The surface that this minibinder covers on CSON010231, a protein from the midge Culicoides sonorensis, is a hydrophobic patch with a largely acidic rim, built from a helix and the strands and loops beside it. Every structure here, and every effect on binding, comes from prediction rather than experiment.

The target sequence, possibly one domain of the protein, is: MIKEKENDAFLIIIEQILREKTGIRQICAVFILDHNSNDVSLPAVVIKRPREISLTEIEILEIADDCLQNDLKLHGGVFFVDEFPVTVDGIHDRRKIEEFANNFHRKQIMEAKISRELNRRKLKPHTCL

The starting binder is: DDDDDDEIEARFAEFAALVRELLRNGVSGDELLPLAGRMFRIRRRVRRRGRRSRRERRRLRRAARRLLRAFRARARAVRAR

Predicted structure:
Amino acid sequence: MIKEKENDAFLIIIEQILREKTGIRQICAVFILDHNSNDVSLPAVVIKRPREISLTEIEILEIADDCLQNDLKLHGGVFFVDEFPVTVDGIHDRRKIEEFANNFHRKQIMEAKISRELNRRKLKPHTCL
Amino acid sequence: DDDDDDEIEARFAEFAALVRELLRNGVSGDELLPLAGRMFRIRRRVRRRGRRSRRERRRLRRAARRLLRAFRARARAVRAR
Repeated sequence: MIKEKENDAFLIIIEQILREKTGIRQICAVFILDHNSNDVSLPAVVIKRPREISLTEIEILEIADDCLQNDLKLHGGVFFVDEFPVTVDGIHDRRKIEEFANNFHRKQIMEAKISRELNRRKLKPHTCL
Repeated sequence: DDDDDDEIEARFAEFAALVRELLRNGVSGDELLPLAGRMFRIRRRVRRRGRRSRRERRRLRRAARRLLRAFRARARAVRAR
């Protein structure tokens, strides 16, 4: 009838490796849509960073690049949240976390496109006093 | 055709169960990653849109079975400790 939901094994491994390497426990890995191709899913992580840990998103990406291989690298990005959404059962609502990650990724792509267009229009530097 | 794809997907479900068991028993993510990376590449090829030749589907099925033997052996070793 209804398929039992299980976390993707590859996402579980990404989560475990990052927990081992960063000491952050509240990590949720997801696959998000590649903006350039609907056939490719990008690994990404959403993290609730505890106050005692000061690692930045860039530092976590650097750690991930060092310890994850090839297609399991976090090309979808690293995103912080203040709290994970939960289901009525009190577990992390993976569907909503995927939605957050896709929304963040889409915003990053849009911002990068706008920045490239503005820089293209500014390819002719002008003299300033 | 569909039967080969269904068998490969059953292999991914079995892989997921083995990964959960190994992690519950203290196997590190680092140890699992090389074999998992190879399994991920198989899954990506299986789920890529477009027709695949009969020979390619058979190759993917055999590769997934081979990788699963390594995970099963690891799980047996962990259970025997």

The target helix presents Ala9, Phe10, Ile12, Ile13 and Ile17, and the patch continues across Phe31, Leu68 and Leu72. Around it lie Asp8, Glu20, Asp39 and Asp71. The binder's first helix brings Phe15, Val19 and Leu23 against the target helix, while its second lays Leu32, Leu33, Ala36, Met39 and Phe40 across the patch and reaches the rim with arginines. Each variant is made from, and compared with, the best design so far, which I call the parent sequence.

Now, when it comes to Ala36Arg, predicted binding gets much worse. The binder's Ala36 sits against target Phe10 in the middle of the patch, and with arginine there the complex cannot be modelled with confidence. The likely trouble is a long, charged side chain in a hydrophobic space that fits little more than a methyl group.

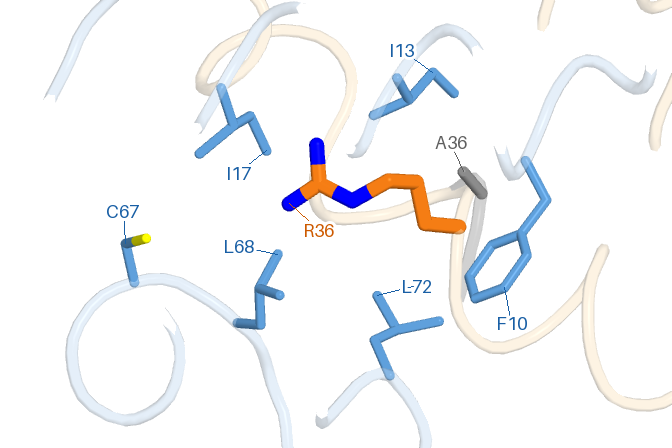
Ala36Arg near target Phe10, Ile13 and Leu72, with the old side chain in gray, the new one in orange and target residues in blue. Only one of the repeated predictions is pictured each time, with dashes for its possible hydrogen bonds; a bond that most other predictions lack is treated as absent in the text.

Here is the call for Phe40Ala: predicted binding is down. The binder's phenylalanine spans target Phe10, Phe31, Asp71 and Leu72, whereas alanine reaches only Phe10 and Leu72. Binder Ala36 also loses Phe10. A new backbone hydrogen bond from binder Arg41 to target Asp71 apparently cannot pay for the missing ring.

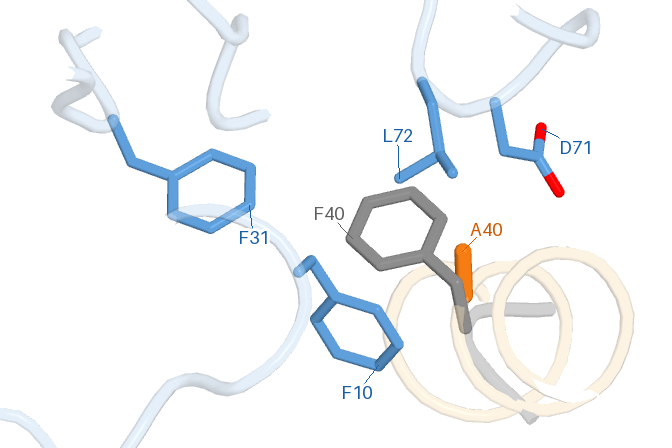
Phe40Ala with target Phe10, Phe31, Asp71 and Leu72.

There is reason to expect that Arg43Met makes binding weaker. The binder's Arg43 both leans on target Phe10 and forms a salt bridge with Asp8. Methionine preserves the nonpolar contact and gives up the bridge, which suggests that the charge matters here.

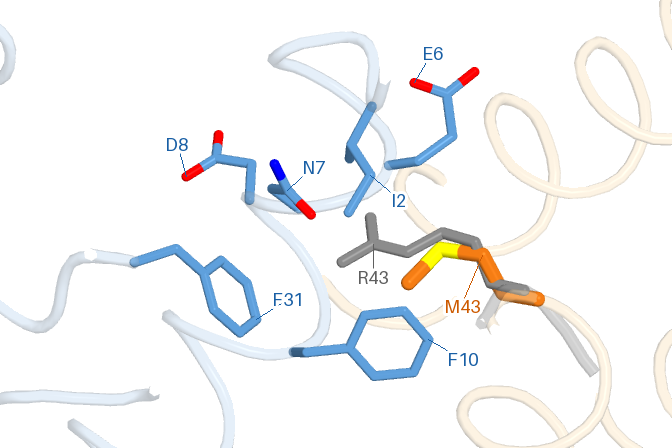
Arg43Met with target Asp8, Phe10 and Phe31.

When it comes to Phe15Arg, predicted binding stays about where it was. The binder's ring rests on target Ala9 and Phe10, while arginine only grazes Ala9. Other contacts shift in both directions, including a new salt bridge from binder Arg41 to target Asp71, so the ring seems dispensable. The parent sequence is still the starting design.

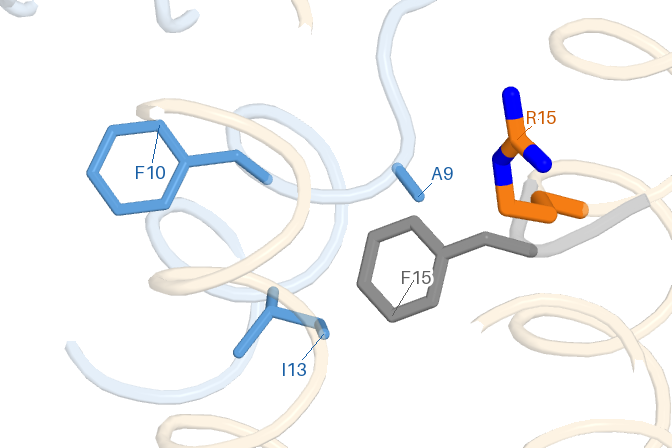
Phe15Arg with target Ala9, Phe10 and Ile13.

For Phe40Trp, the call is that predicted binding is down. Tryptophan keeps all the target partners of phenylalanine and adds Pro43, so the contacts alone do not explain the loss. Perhaps the larger ring fits less comfortably; touching more of the target need not mean fitting it better.

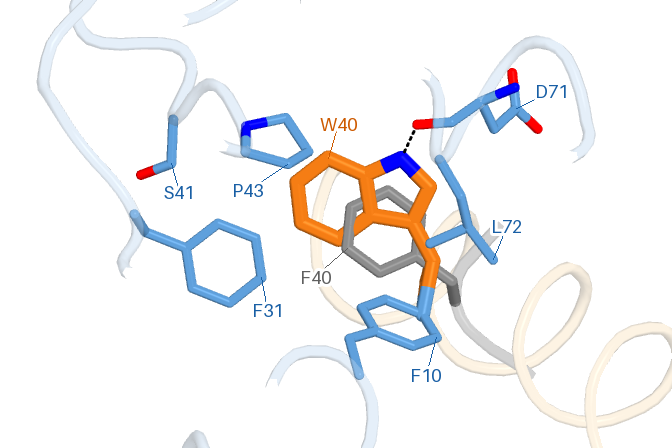
Phe40Trp with target Phe10, Phe31, Pro43, Asp71 and Leu72.

We can expect Val19Phe together with Arg49Thr to make binding much weaker. In the parent sequence, Val19 nestles against target Ala9 and Ile13, and Arg49, in a binder loop, pairs with target Asp39. The variant yields no reliable placement on the target. Crowding by the ring and loss of the salt bridge are both plausible, and I cannot separate them.

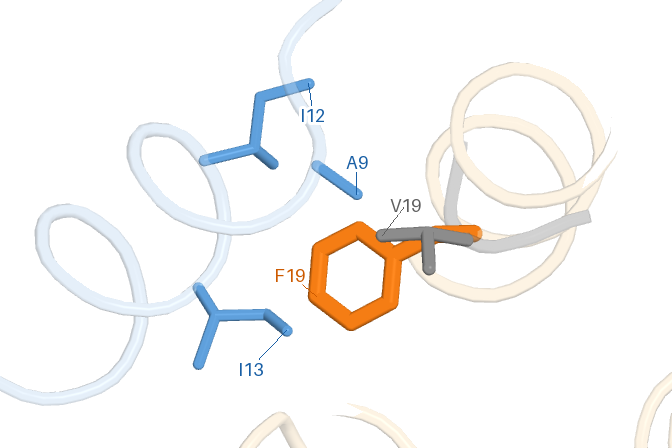
Val19Phe with target Ala9, Ile12 and Ile13.

Now, when it comes to Ala17Asp, predicted binding gets better. Neither side chain at this position in the binder's first helix makes lasting contact with the target. Elsewhere, binder Arg44 settles against target Asp71, and Gly29 loses its backbone hydrogen bond to target Glu20. These shifts do not explain the gain, which may be an indirect effect on the binder's helices. Asp17 joins the parent sequence.

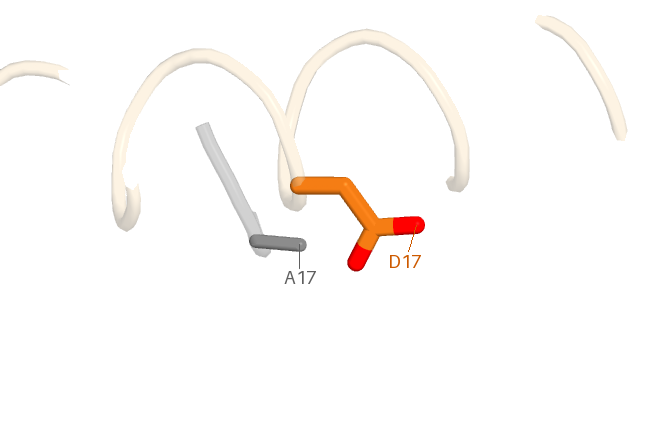
Ala17Asp, with no target residue near enough to be drawn.

Here is the call for Met39Leu: predicted binding is up. Methionine touches target Phe10, and leucine covers Ala9 as well. Binder Ala16 gains target Ala9, Val19 trades Ala9 for Ile12, and Gly29 recovers its bond to Glu20, though Phe15 and Arg20 lose contacts. Covering Ala9 and Phe10 together probably seats this part of the binder better. Leu39 is carried forward.

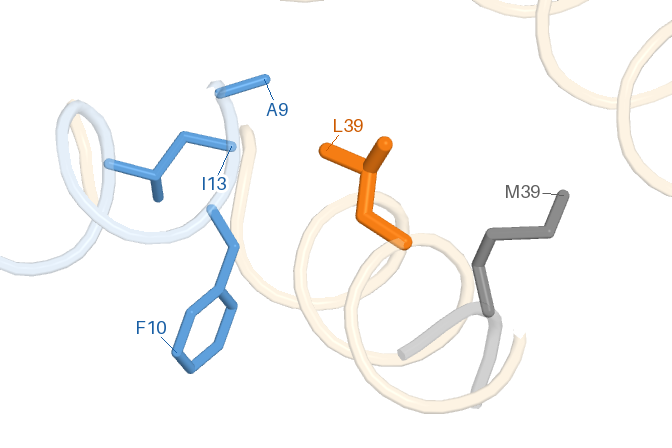
Met39Leu with target Ala9, Phe10 and Ile13.

There is reason to expect that Gly29Ala makes binding weaker. Alanine touches target Gln16 and Ile17, but the backbone hydrogen bond to Glu20 disappears. Binder Leu32 and Ala36 also come away from target Ile13, and Leu39 from Ala9, while the first helix gains contacts. In this setting, the added methyl group seems to nudge the second helix out of place.

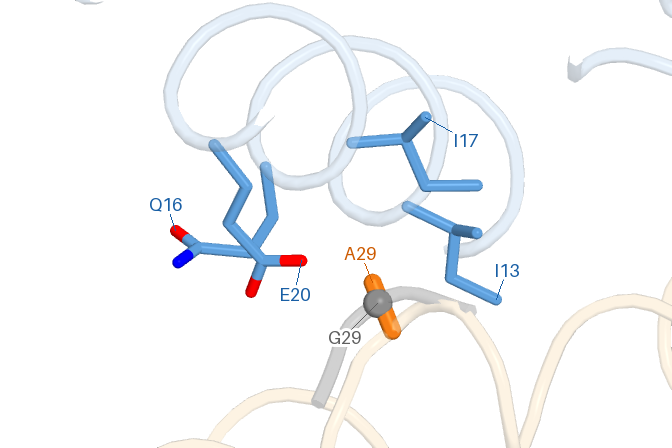
Gly29Ala with target Ile13, Gln16, Ile17 and Glu20.

With Phe40Arg, predicted binding gets much worse. Arginine keeps most of the ring's target neighbours, losing Pro43, and adds hydrogen bonds to Ser41 and the backbone of Asp71. Meanwhile binder Ala36, Leu39 and Arg43 each lose a nonpolar contact. I infer that the new bonds are poor compensation for putting a charge among Phe10, Phe31 and Leu72.

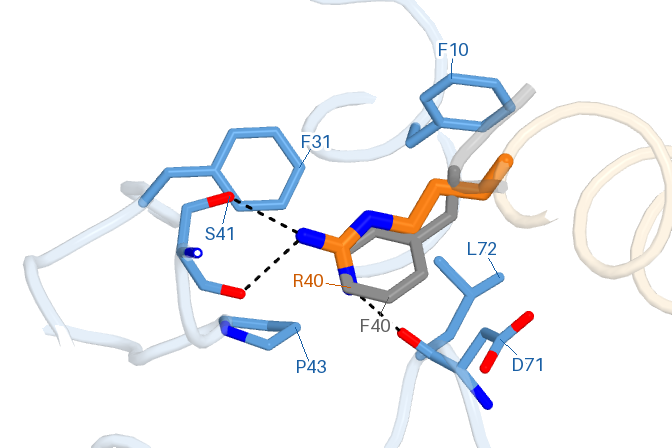
Phe40Arg with target Phe10, Phe31, Ser41, Pro43, Asp71 and Leu72.

The call for Gly29Ala with Leu33Arg is that predicted binding is roughly flat. Ala29 again meets target Gln16 and Ile17, this time keeping the bond to Glu20. Arg33 retains leucine's contact with target Ile17, reaches Leu72 and hydrogen bonds to the backbone of Cys67, although binder Arg44 loses its salt bridge to Asp71. Since Gly29Ala alone hurts this same parent sequence, Arg33 appears to offset it. Neither mutation is kept.

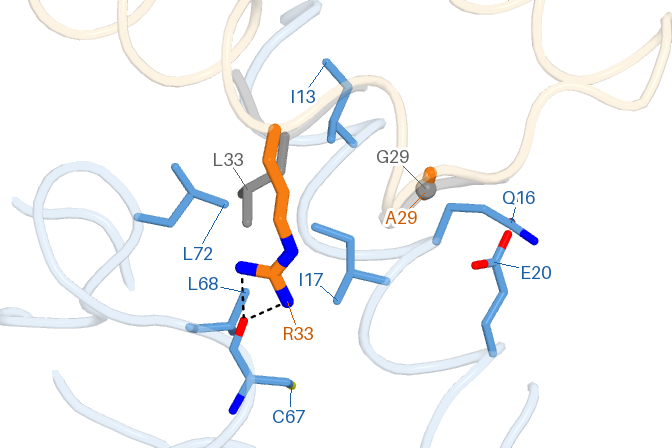
Gly29Ala and Leu33Arg with target Gln16, Ile17, Glu20, Cys67 and Leu72.

We have reason to expect that Phe40Lys makes binding weaker. Lysine lies along target Phe10, Asp71 and Leu72 and hydrogen bonds to the Asp71 backbone, but it misses Phe31 and Pro43. As with arginine, a flexible charged chain looks a poor substitute for the ring, despite the acid nearby.

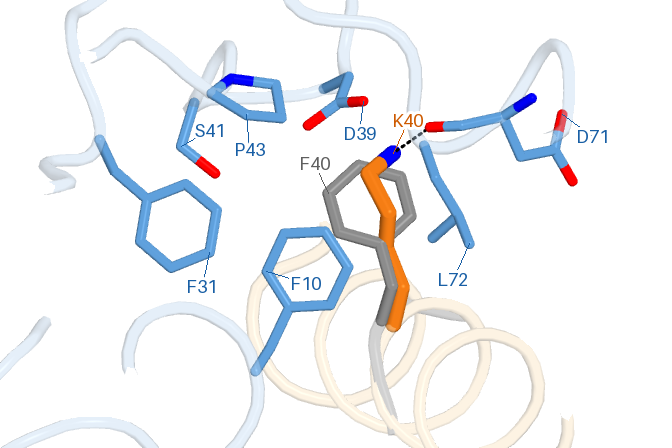
Phe40Lys with target Phe10, Phe31, Pro43, Asp71 and Leu72.

Now, when it comes to Phe15Tyr with Leu39Tyr, predicted binding gets better. Binder position 15 only brushes target Ala9, before and after. Tyr39 keeps leucine's hold on Ala9 and Phe10, and also lies against Asp8 and hydrogen bonds to it. Binder Val19 and Leu33 regain target Ala9 and Leu68, respectively. A ring with a polar tip suits this border between patch and rim, but the mutations arrive together and neither can take sole credit. Both enter the parent sequence.

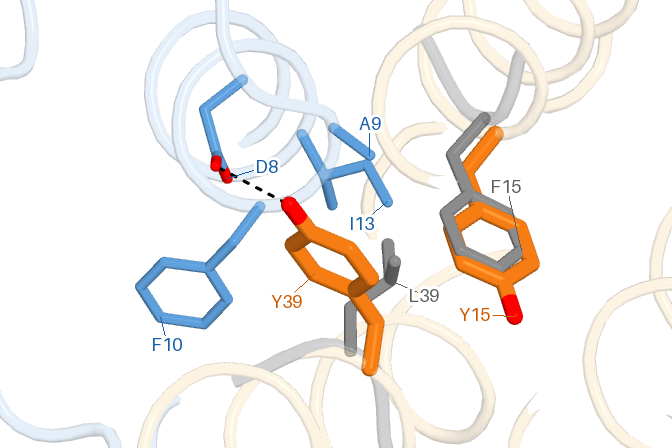
Phe15Tyr and Leu39Tyr with target Asp8, Ala9, Phe10 and Ile13.

Here is the call for Ala16Val: predicted binding is essentially flat. The binder's alanine touches target Ala9, whereas valine touches Asp8 and Ile12. This looks like an even exchange at the edge of the interface, and Ala16 stays.

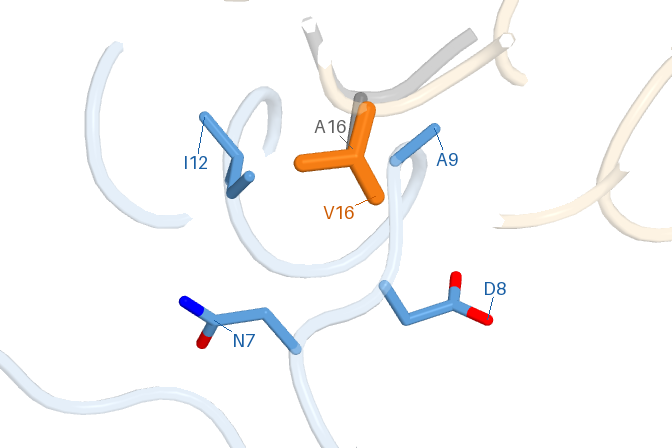
Ala16Val with target Asp8, Ala9 and Ile12.

There is reason to expect that Arg44Phe with Arg49Gln makes binding much weaker. Phe44 gives up the salt bridge with target Asp71 and lies against Phe10, Phe31 and Leu72, while Gln49 loses arginine's faint contact with Asp39. Binder Phe40 and Arg43 lose target Pro43 and Phe31, respectively. The new ring may compete with its neighbours for the same surface, but removing positive charge beside the acidic rim could also contribute.

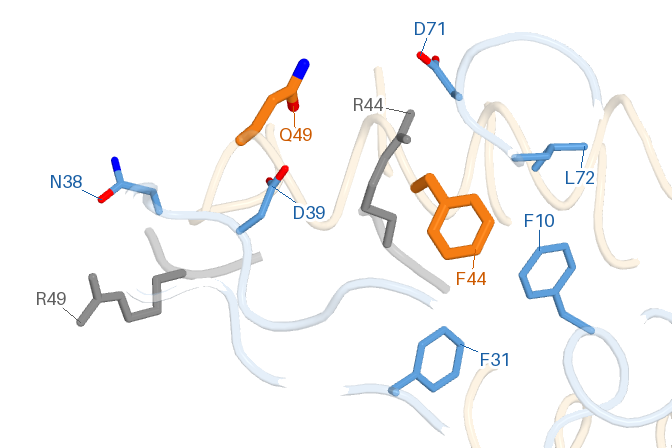
Arg44Phe and Arg49Gln with target Phe10, Phe31, Asp39, Asp71 and Leu72.

When it comes to Arg24Lys, predicted binding stays much where it was. Neither residue engages the target in any sustained way from this spot on the binder's first helix. The charge is conserved too, so little change is understandable, and the parent sequence keeps Arg24.

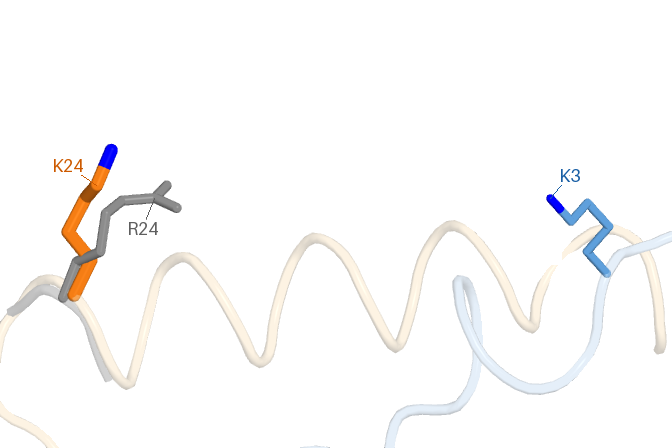
Arg24Lys with target Lys3.

For Leu32Val, the call is that predicted binding is sharply down. Both binder side chains touch target Ile13, so the contacts do not account for so large a loss. Valine is shorter, branches nearer the backbone and is less comfortable in a helix, any of which might loosen the fit.

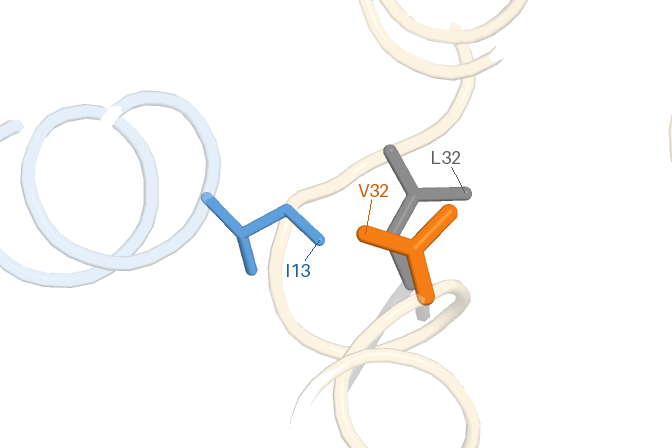
Leu32Val with target Ile13.

We can expect Gly29Ala with Arg44Ile to make binding neither noticeably stronger nor weaker. Ala29 swaps the hydrogen bond to target Glu20 for contact with Gln16 and Ile17. Ile44 gives up Asp71 and only skims Ser41, and binder Ala36 loses target Phe10. The contacts do not explain why these losses are tolerated, but neither Gly29 nor the Arg44 salt bridge seems indispensable. The parent sequence is unchanged.

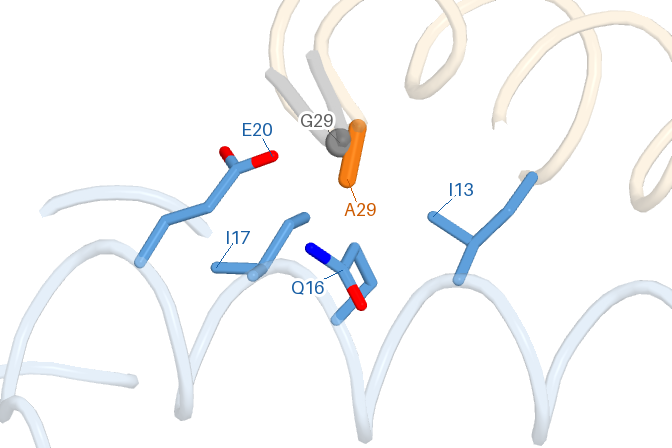
Gly29Ala with target Ile13, Gln16, Ile17 and Glu20.

The best design overall therefore carries Phe15Tyr, Ala17Asp and Met39Tyr, the last by way of leucine. Its interface is modelled with confidence, and its predicted binding is far better than that of the starting design.

Its sequence is: DDDDDDEIEARFAEYADLVRELLRNGVSGDELLPLAGRYFRIRRRVRRRGRRSRRERRRLRRAARRLLRAFRARARAVRAR

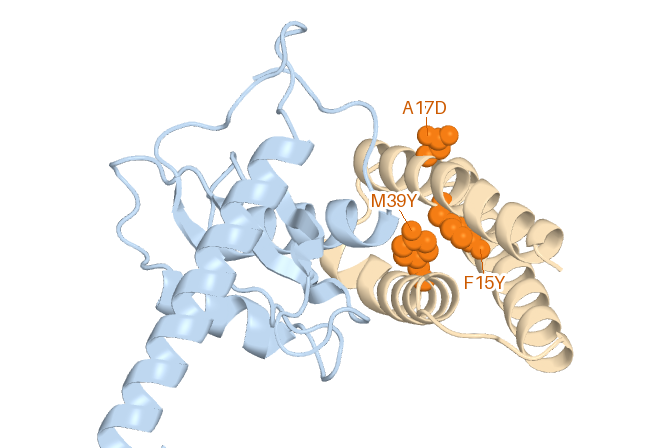
The final complex, with the target in pale blue, the binder in pale orange and the side chains that differ from the start as orange spheres.

What the predictions favor against this target is a closely fitted hydrophobic centre. Binder position 40 wants phenylalanine over target Phe10, Phe31 and Leu72, with the smaller, larger and charged replacements all faring worse. Leucine at 32 against target Ile13 is strongly preferred to valine, and alanine at 36 to arginine. At 39, the favored side chains cover both target Ala9 and Phe10: leucine improves on methionine, and tyrosine, accompanied by Tyr15, does better still while reaching Asp8.

At the rim, the predictions favor keeping binder Arg43 paired with target Asp8. Binder Arg41 and Arg44 both pair with target Asp71, though Arg44 can be lost in at least one setting. Aspartate at binder position 17 helps without a direct contact, glycine is the safer choice at 29, and positions 15, 16 and 24 tolerate the changes tried. The things to avoid are charge at 36 or 40, a shorter side chain at 32 and, more tentatively, new rings at 19 or 44, each seen only alongside the loss of Arg49.